# Design review: a minibinder for a Providencia tail fiber assembly protein

The target is a tail fiber assembly protein from Providencia.

Target sequence: MTYFYSASFNSFYPSELKEDYVEAGTFPDDSVLVDDDVFLEFSQSIEGKIRVAGKNGFPKWANQPAPSKKELIEQAENEKQQRLIEAESHITILERKVKLGMATESDLNRLTEWEMYSVRVADTDTSFAPDVNWSEKPSDHQVQVT

Starting binder sequence: PSRILRALDYAREPIGPPPPRLDGLIEELRAAPDPDRYLAGVRDRRLRSAGYIYIRPYLERNP

Co-folded model of the target and the binder:
Amino acid sequence: MTYFYSASFNSFYPSELKEDYVEAGTFPDDSVLVDDDVFLEFSQSIEGKIRVAGKNGFPKWANQPAPSKKELIEQAENEKQQRLIEAESHITILERKVKLGMATESDLNRLTEWEMYSVRVADTDTSFAPDVNWSEKPSDHQVQVT
Amino acid sequence: PSRILRALDYAREPIGPPPPRLDGLIEELRAAPDPDRYLAGVRDRRLRSAGYIYIRPYLERNP
Repeated sequence: MTYFYSASFNSFYPSELKEDYVEAGTFPDDSVLVDDDVFLEFSQSIEGKIRVAGKNGFPKWANQPAPSKKELIEQAENEKQQRLIEAESHITILERKVKLGMATESDLNRLTEWEMYSVRVADTDTSFAPDVNWSEKPSDHQVQVT
Repeated sequence: PSRILRALDYAREPIGPPPPRLDGLIEELRAAPDPDRYLAGVRDRRLRSAGYIYIRPYLERNP
């Protein structure tokens, strides 16, 4: 029911489990018992806010800090890798169809679309994150070329 | 999906790590096809009760 809050770990600990934490040596030294309404408010997720430790040892809301330039570039690089992996999965199967003589004209068009997408994603400059221009993925519906 | 499964997705972020004796139980609950059934079947009454206590706040907030 009730919780302790530790400012040093910025975390809540069920009071009913205190003995288990103490026995293991993992109960924070700075734990303070908080009212249920404090736990309910500060354990939720609020857009644009993060829970931080107040100087009084209780939780408070703060504005979510803006990501650093380094963090934004890392996020963009992760997105780039996810897009490349997805493209490669499609290309691998379509190339196998071609090799085995099983590819339709639609398959050949899809292969070209995924290959073009893969090249464009690989060439995408992430150094200006968050201003990254991601190429649009090929659709599942392809127009037949006559 | 069960309330216990959804609660486990949230329990780690605002709630600190479980007491170490619960680590194995929490891992089994994450892996179980039916976490409600798994937890109810735990023979060690103290371990079962501690598991419910640890995930209870998320069950109440995310029905």

All structures and binding outcomes here are computed predictions, and none has been measured.

## Around the target's Leu17 and Tyr21

The first candidate puts tryptophan in place of Tyr54, a residue of binder helix 4 that rests against the target's Leu17. Its predicted association with the target is favored over that of the starting design. Trp54 lies against target Pro14 instead, while the binder's own Pro14 gains contact with target Phe12 and its Ile53 with target Met1. The larger ring may help by adjusting how the binder sits. This candidate becomes the reference, the best design so far, on which further changes are made.

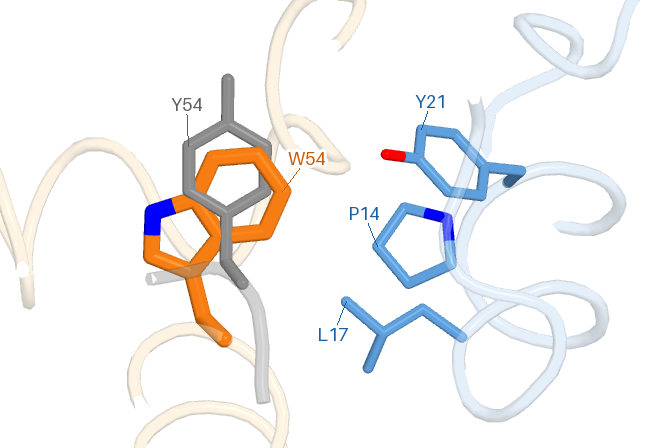
Tryptophan in place of binder Tyr54, with the old side chain gray, the new one orange, and target Pro14, Leu17 and Tyr21 blue. In every panel, a dashed line is a polar contact in that particular model; the text goes by what most predictions agree on, which may be fewer bonds.

In binder helix 2, valine goes in place of Leu22, which only grazes target Leu17. The change leaves the modelled hold on the target looser than in the reference. Val22 has no lasting target contact and binder Trp54 leaves target Pro14, although binder Arg61 gains a hydrogen bond to the backbone of target Ser43. The shorter, beta-branched valine may support the helix less well. Leu22 stays.

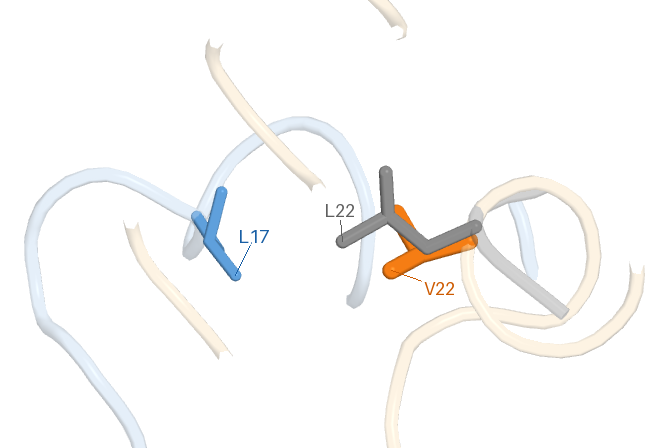
Valine in place of binder Leu22, shown with target Leu17.

Phenylalanine in place of Pro18 alters a binder loop residue that brushes target Tyr21. The computed result for binding is a large loss relative to the reference. Phe18 makes no more of Tyr21 than proline does. The binder's Pro14, Ile53 and Trp54 lose their packing against target Phe12, Met1 and Pro14, respectively, while its Arg21 gains a salt bridge to target Glu23 and its Pro57 meets target Phe39. Proline's rigidity probably shapes the loop, and it is retained.

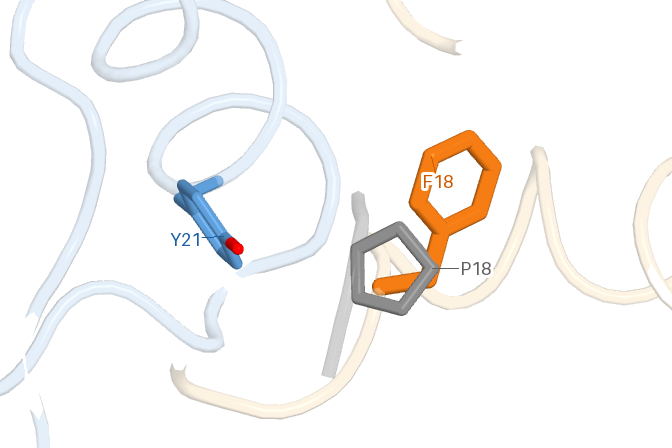
Phenylalanine in place of binder Pro18, shown with target Tyr21.

## Helix 1 and the target's Phe12 and Ser43

The next candidate has glutamine in place of Pro14 in binder helix 1. The proline sits against target Phe12 and Ser43 and shares a backbone hydrogen bond with Phe12. This binder is predicted to be a stronger hit than the reference.

Gln14 contacts target Ser43 and Ser45, and its backbone hydrogen-bonds to target Arg51. Backbone pairing with Phe12 passes from binder positions 14 and 16 to Ile15, which also trades packing against target Tyr3 for Phe12. Binder Tyr10 gains a hydrogen bond to the Ser43 backbone, while binder Trp54 loses target Pro14. Removing the proline ring plausibly frees the main chain to adopt this arrangement. The candidate, carrying Gln14 and Trp54, becomes the reference.

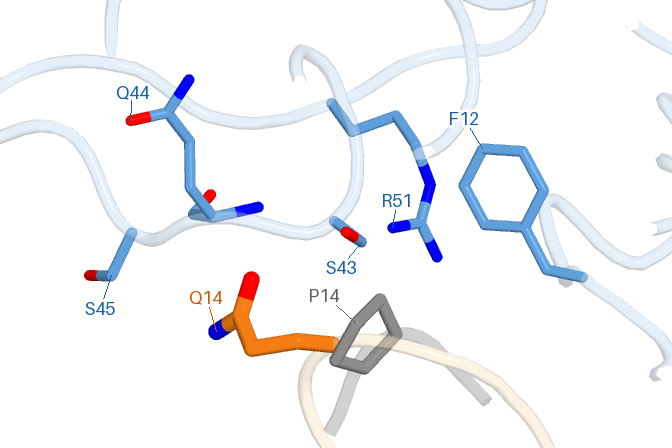
Glutamine in place of binder Pro14, shown with target Phe12, Ser43, Gln44, Ser45 and Arg51.

Phenylalanine in place of binder Tyr10 removes the hydroxyl that bonds to the backbone of target Ser43. The prediction here is that binding is flat. Phe10 only skims Ser43, which suggests that the hydrogen bond adds little. The reference keeps Tyr10.

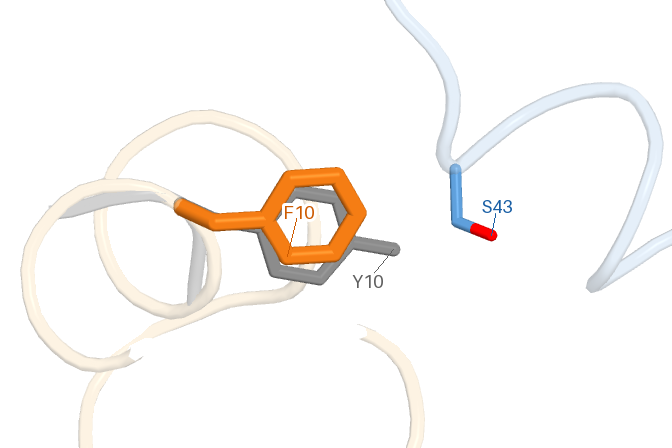
Phenylalanine in place of binder Tyr10, shown with target Ser43.

## The target's acidic Glu16 and Asp20

In binder helix 4, methionine goes in place of Arg56, which touches target Met1 and forms a salt bridge with target Glu16. The modelled bond with the target is about as strong as in the reference. Met56 holds no regular target contact, so the salt bridge seems dispensable, as ion pairs exposed to water often are. The change is not carried forward.

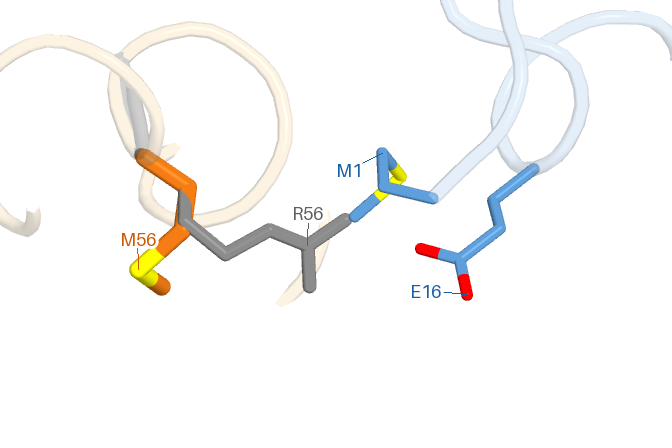
Methionine in place of binder Arg56, shown with target Met1 and Glu16.

Alanine in place of Arg21 trims a side chain of binder helix 2 that lies against target Asp20 and pairs with its charge. For this binder, the expected association with the target is on par with the reference. Ala21 makes no sustained contact, so this ion pair also appears to contribute little by itself. Arg21 remains.

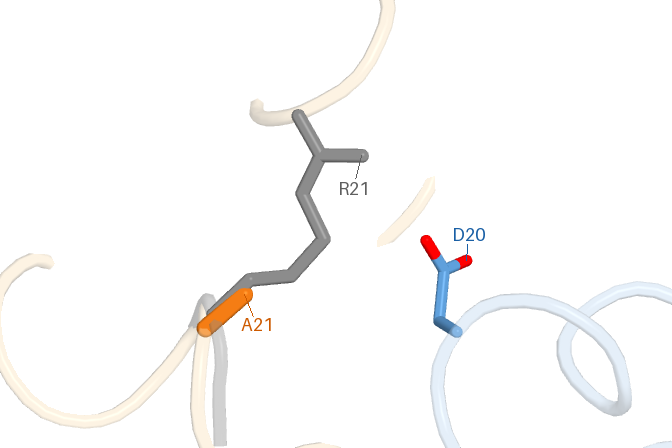
Alanine in place of binder Arg21, shown with target Asp20.

## The binder loop beside the target's strand

Alanine in place of Gly16 adds a methyl group where the binder loop lightly touches target Ser11 and Phe12. It leaves the predicted grip on the target looser than the reference's. Ala16 pairs its backbone with Phe12 and contacts target Tyr13, and binder Arg61 bonds to the backbone of target Leu40. However, binder Gln14, Pro17 and Pro20 lose their packing against target Ser45, Tyr13 and Thr26, respectively. The methyl may win local contacts at the cost of displacing its neighbors. Gly16 stays.

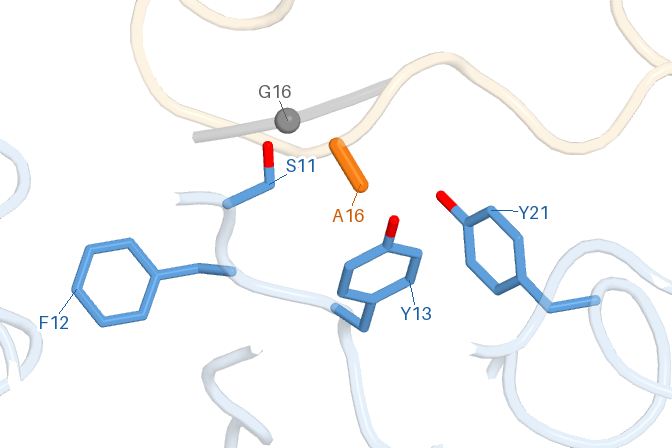
Alanine in place of binder Gly16, shown with target Ser11, Phe12, Tyr13 and Tyr21.

## The contact faces of helices 1 and 4

Histidine goes in place of Pro57, which rests on target Phe39 from binder helix 4. For binding to the target, the computed result is parity with the reference. His57 meets the same Phe39, so either ring seems able to supply this contact. The reference keeps Pro57.

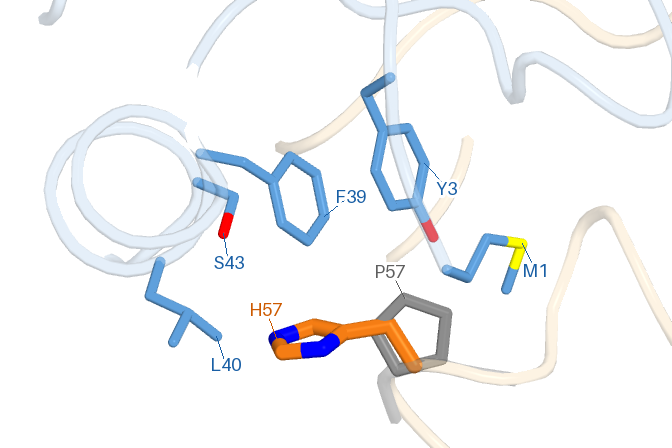
Histidine in place of binder Pro57, shown with target Met1, Tyr3, Phe39, Leu40 and Ser43.

Glutamine in place of binder Ile53 introduces a polar side chain where isoleucine lies against target Pro14, Glu16 and Leu17. The candidate is modelled as a hit comparable to the reference. Gln53 keeps Glu16 and Leu17, exchanges target Pro14 for Met1, and hydrogen-bonds to Glu16. The new bond may simply offset the loss of nonpolar packing. Ile53 is retained.

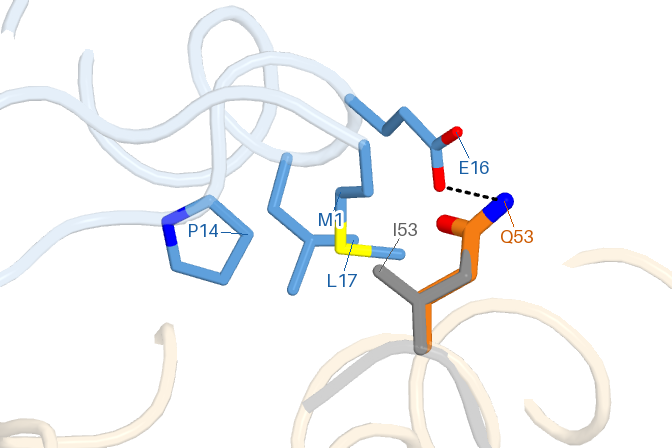
Glutamine in place of binder Ile53, shown with target Met1, Pro14, Glu16 and Leu17.

In binder helix 1, tyrosine goes in place of Gln14, which contacts target Ser43 and Ser45 and bonds through its backbone to target Arg51. The call is that predicted binding is level with the reference. Tyr14 lies along target Gln44 and Ser45, hydrogen-bonds to Ser45 and preserves the Arg51 bond. That shared backbone interaction may matter more than the side chain. Gln14 stays.

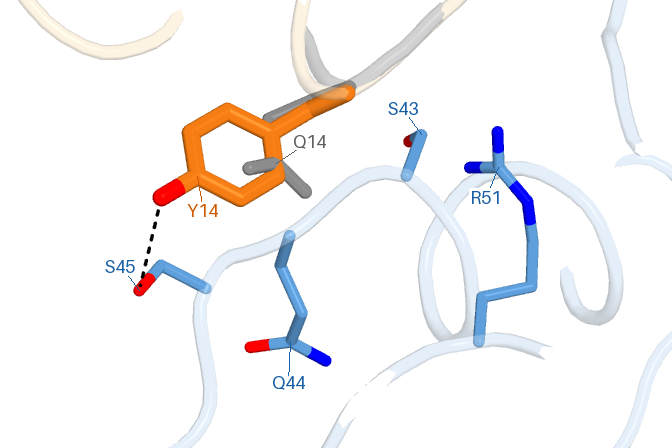
Tyrosine in place of binder Gln14, shown with target Ser43, Gln44, Ser45 and Arg51.

Leucine in place of binder Ile15 reshapes a residue that sits against target Phe12 and Phe39 and pairs with the Phe12 backbone. In this variant, binding is expected to be about as strong as in the reference. Leu15 keeps the pairing, contacts target Pro14 and Phe39, and adds a backbone hydrogen bond to target Ser11. Binder Gln14 shifts its packing from target Ser45 to Gln44 and hydrogen-bonds to both, while binder Pro17 loses target Tyr13. Either aliphatic side chain appears to suit this aromatic patch, and Ile15 remains.

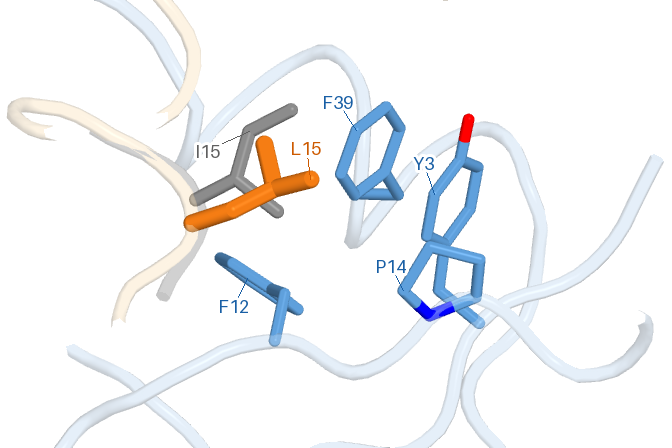
Leucine in place of binder Ile15, shown with target Tyr3, Phe12, Pro14 and Phe39.

In binder helix 4, asparagine goes in place of Ala50, which scarcely reaches target Leu17 and Asp20. The computed association with the target is on par with the reference. Asn50 settles against Leu17 and hydrogen-bonds to Asp20, but the cost of taking water away from these polar groups may cancel the benefit. The change is not adopted.

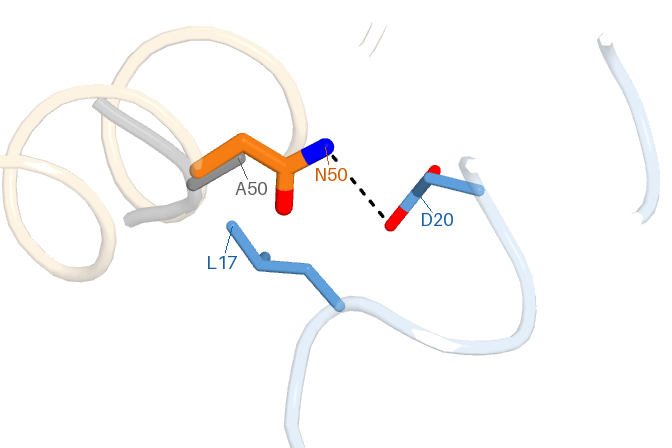
Asparagine in place of binder Ala50, shown with target Leu17 and Asp20.

## Along the target's Leu40 to Ser45

Tryptophan in place of Arg61 replaces a side chain of binder helix 4 that hydrogen-bonds to target Ser43. This leaves the predicted hold on the target much as it is in the reference. Trp61 leans on target Leu40 and Gln44, apparently exchanging a polar contact for packing of similar worth. Arg61 stays.

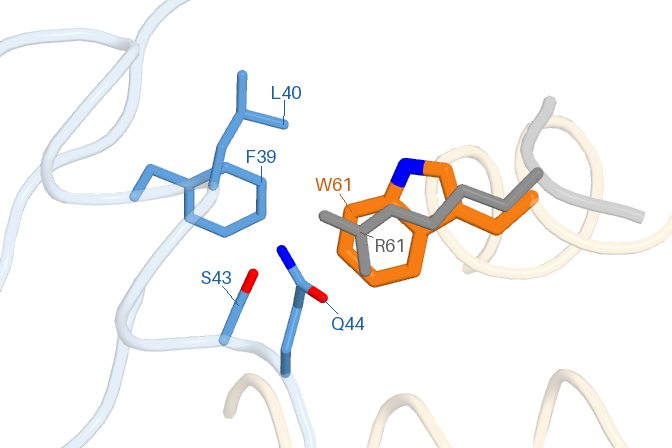
Tryptophan in place of binder Arg61, shown with target Phe39, Leu40, Ser43 and Gln44.

Isoleucine in place of binder Gln14 puts a branched, nonpolar group where glutamine meets target Ser43 and Ser45. The modelled result for binding is parity with the reference. Ile14 retains the Ser43 contact and the backbone bond to target Arg51, which suggests that neither a polar side chain nor contact with Ser45 is required here. The reference is unchanged.

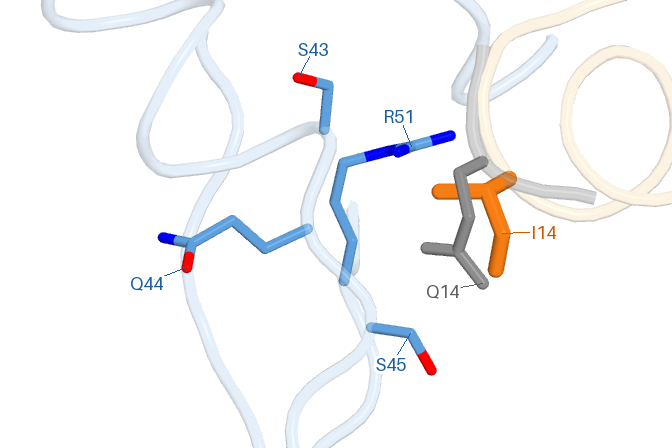
Isoleucine in place of binder Gln14, shown with target Ser43, Gln44, Ser45 and Arg51.

Asparagine in place of binder Gln14 shortens the amide side chain that reaches those same two target serines. This binder is predicted to be a comparable hit to the reference. Asn14 keeps only the backbone bond to target Arg51. Glutamine, tyrosine, isoleucine and asparagine all share that bond and fare alike, supporting the inference that their advantage over proline lies in the main chain. Gln14 is kept.

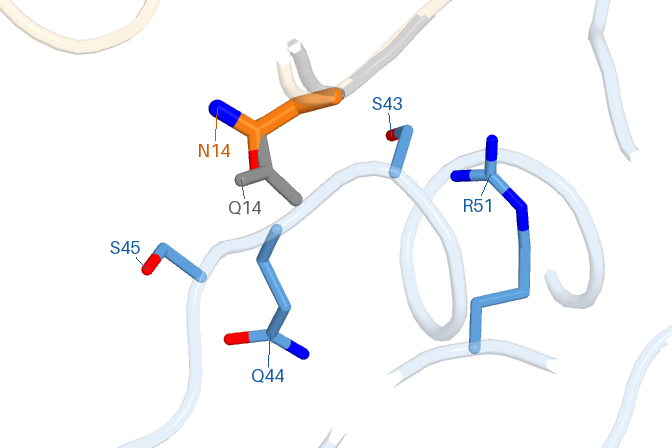
Asparagine in place of binder Gln14, shown with target Ser43, Gln44, Ser45 and Arg51.

## Helix 4 beside the target's Asp20

Serine in place of binder Ala50 adds a hydroxyl to a residue in marginal contact with target Leu17 and Asp20. The computed call is that binding is flat. Ser50 hydrogen-bonds to Asp20, and as with asparagine, the bond may do little more than replace one to water. Ala50 remains.

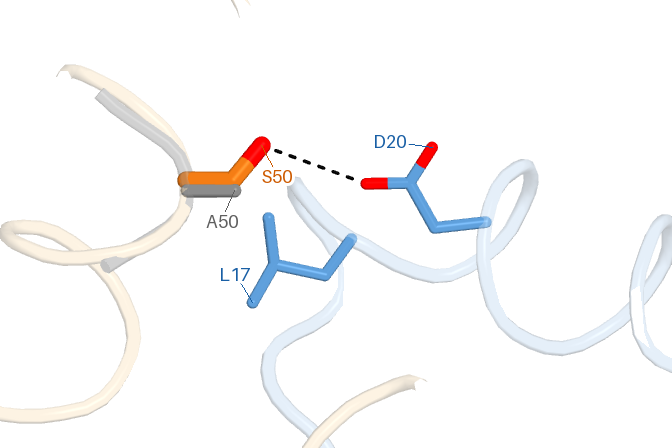
Serine in place of binder Ala50, shown with target Leu17 and Asp20.

## The interface as a whole

The best design overall carries tryptophan in place of Tyr54 and glutamine in place of Pro14. Its predicted binding is far better than the starting design's, and its interface is modelled with confidence.

Final binder sequence: PSRILRALDYAREQIGPPPPRLDGLIEELRAAPDPDRYLAGVRDRRLRSAGYIWIRPYLERNP

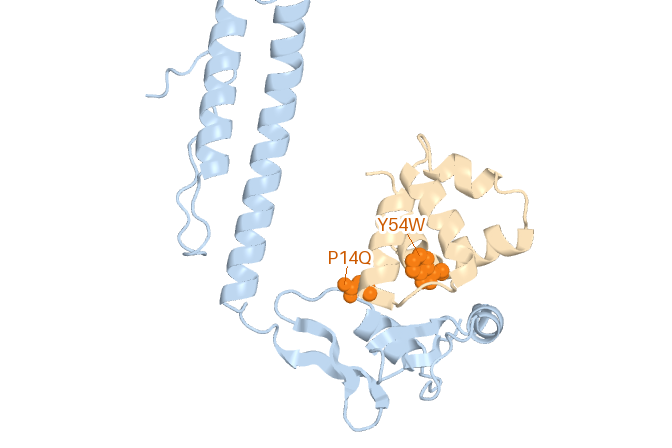
The whole final complex, with the target pale blue, the binder pale orange, and the changed side chains Gln14 and Trp54 as orange spheres.

The predictions favor a binder whose main chain bonds to target Arg51 from position 14 and to target Phe12 from position 15. Position 14 accepts every replacement for proline that was tried, and position 15 takes isoleucine or leucine against target Phe39. Tryptophan is preferred to tyrosine at binder position 54, although it has no steady target contact in the final design, so direct packing does not fully explain its benefit.

The models also favor keeping the binder's small Gly16, rigid Pro18 and nonpolar Leu22. These hardly touch the target, but probably position the binder's Pro17, Pro19 and Pro20, which together cover target Tyr13, Leu17, Asp20, Tyr21, Ala24 and Thr26. Those three prolines are untested, as is binder Arg46, which forms salt bridges with target Asp20 and Glu23.

Binder positions 10, 21, 50, 53, 56, 57 and 61 tolerate the single changes tried, and extra hydrogen bonds to target Glu16 or Asp20 bring no predicted gain. What the predictions advise against is proline at binder position 14, alanine at 16, valine at 22 and, above all, phenylalanine in place of Pro18.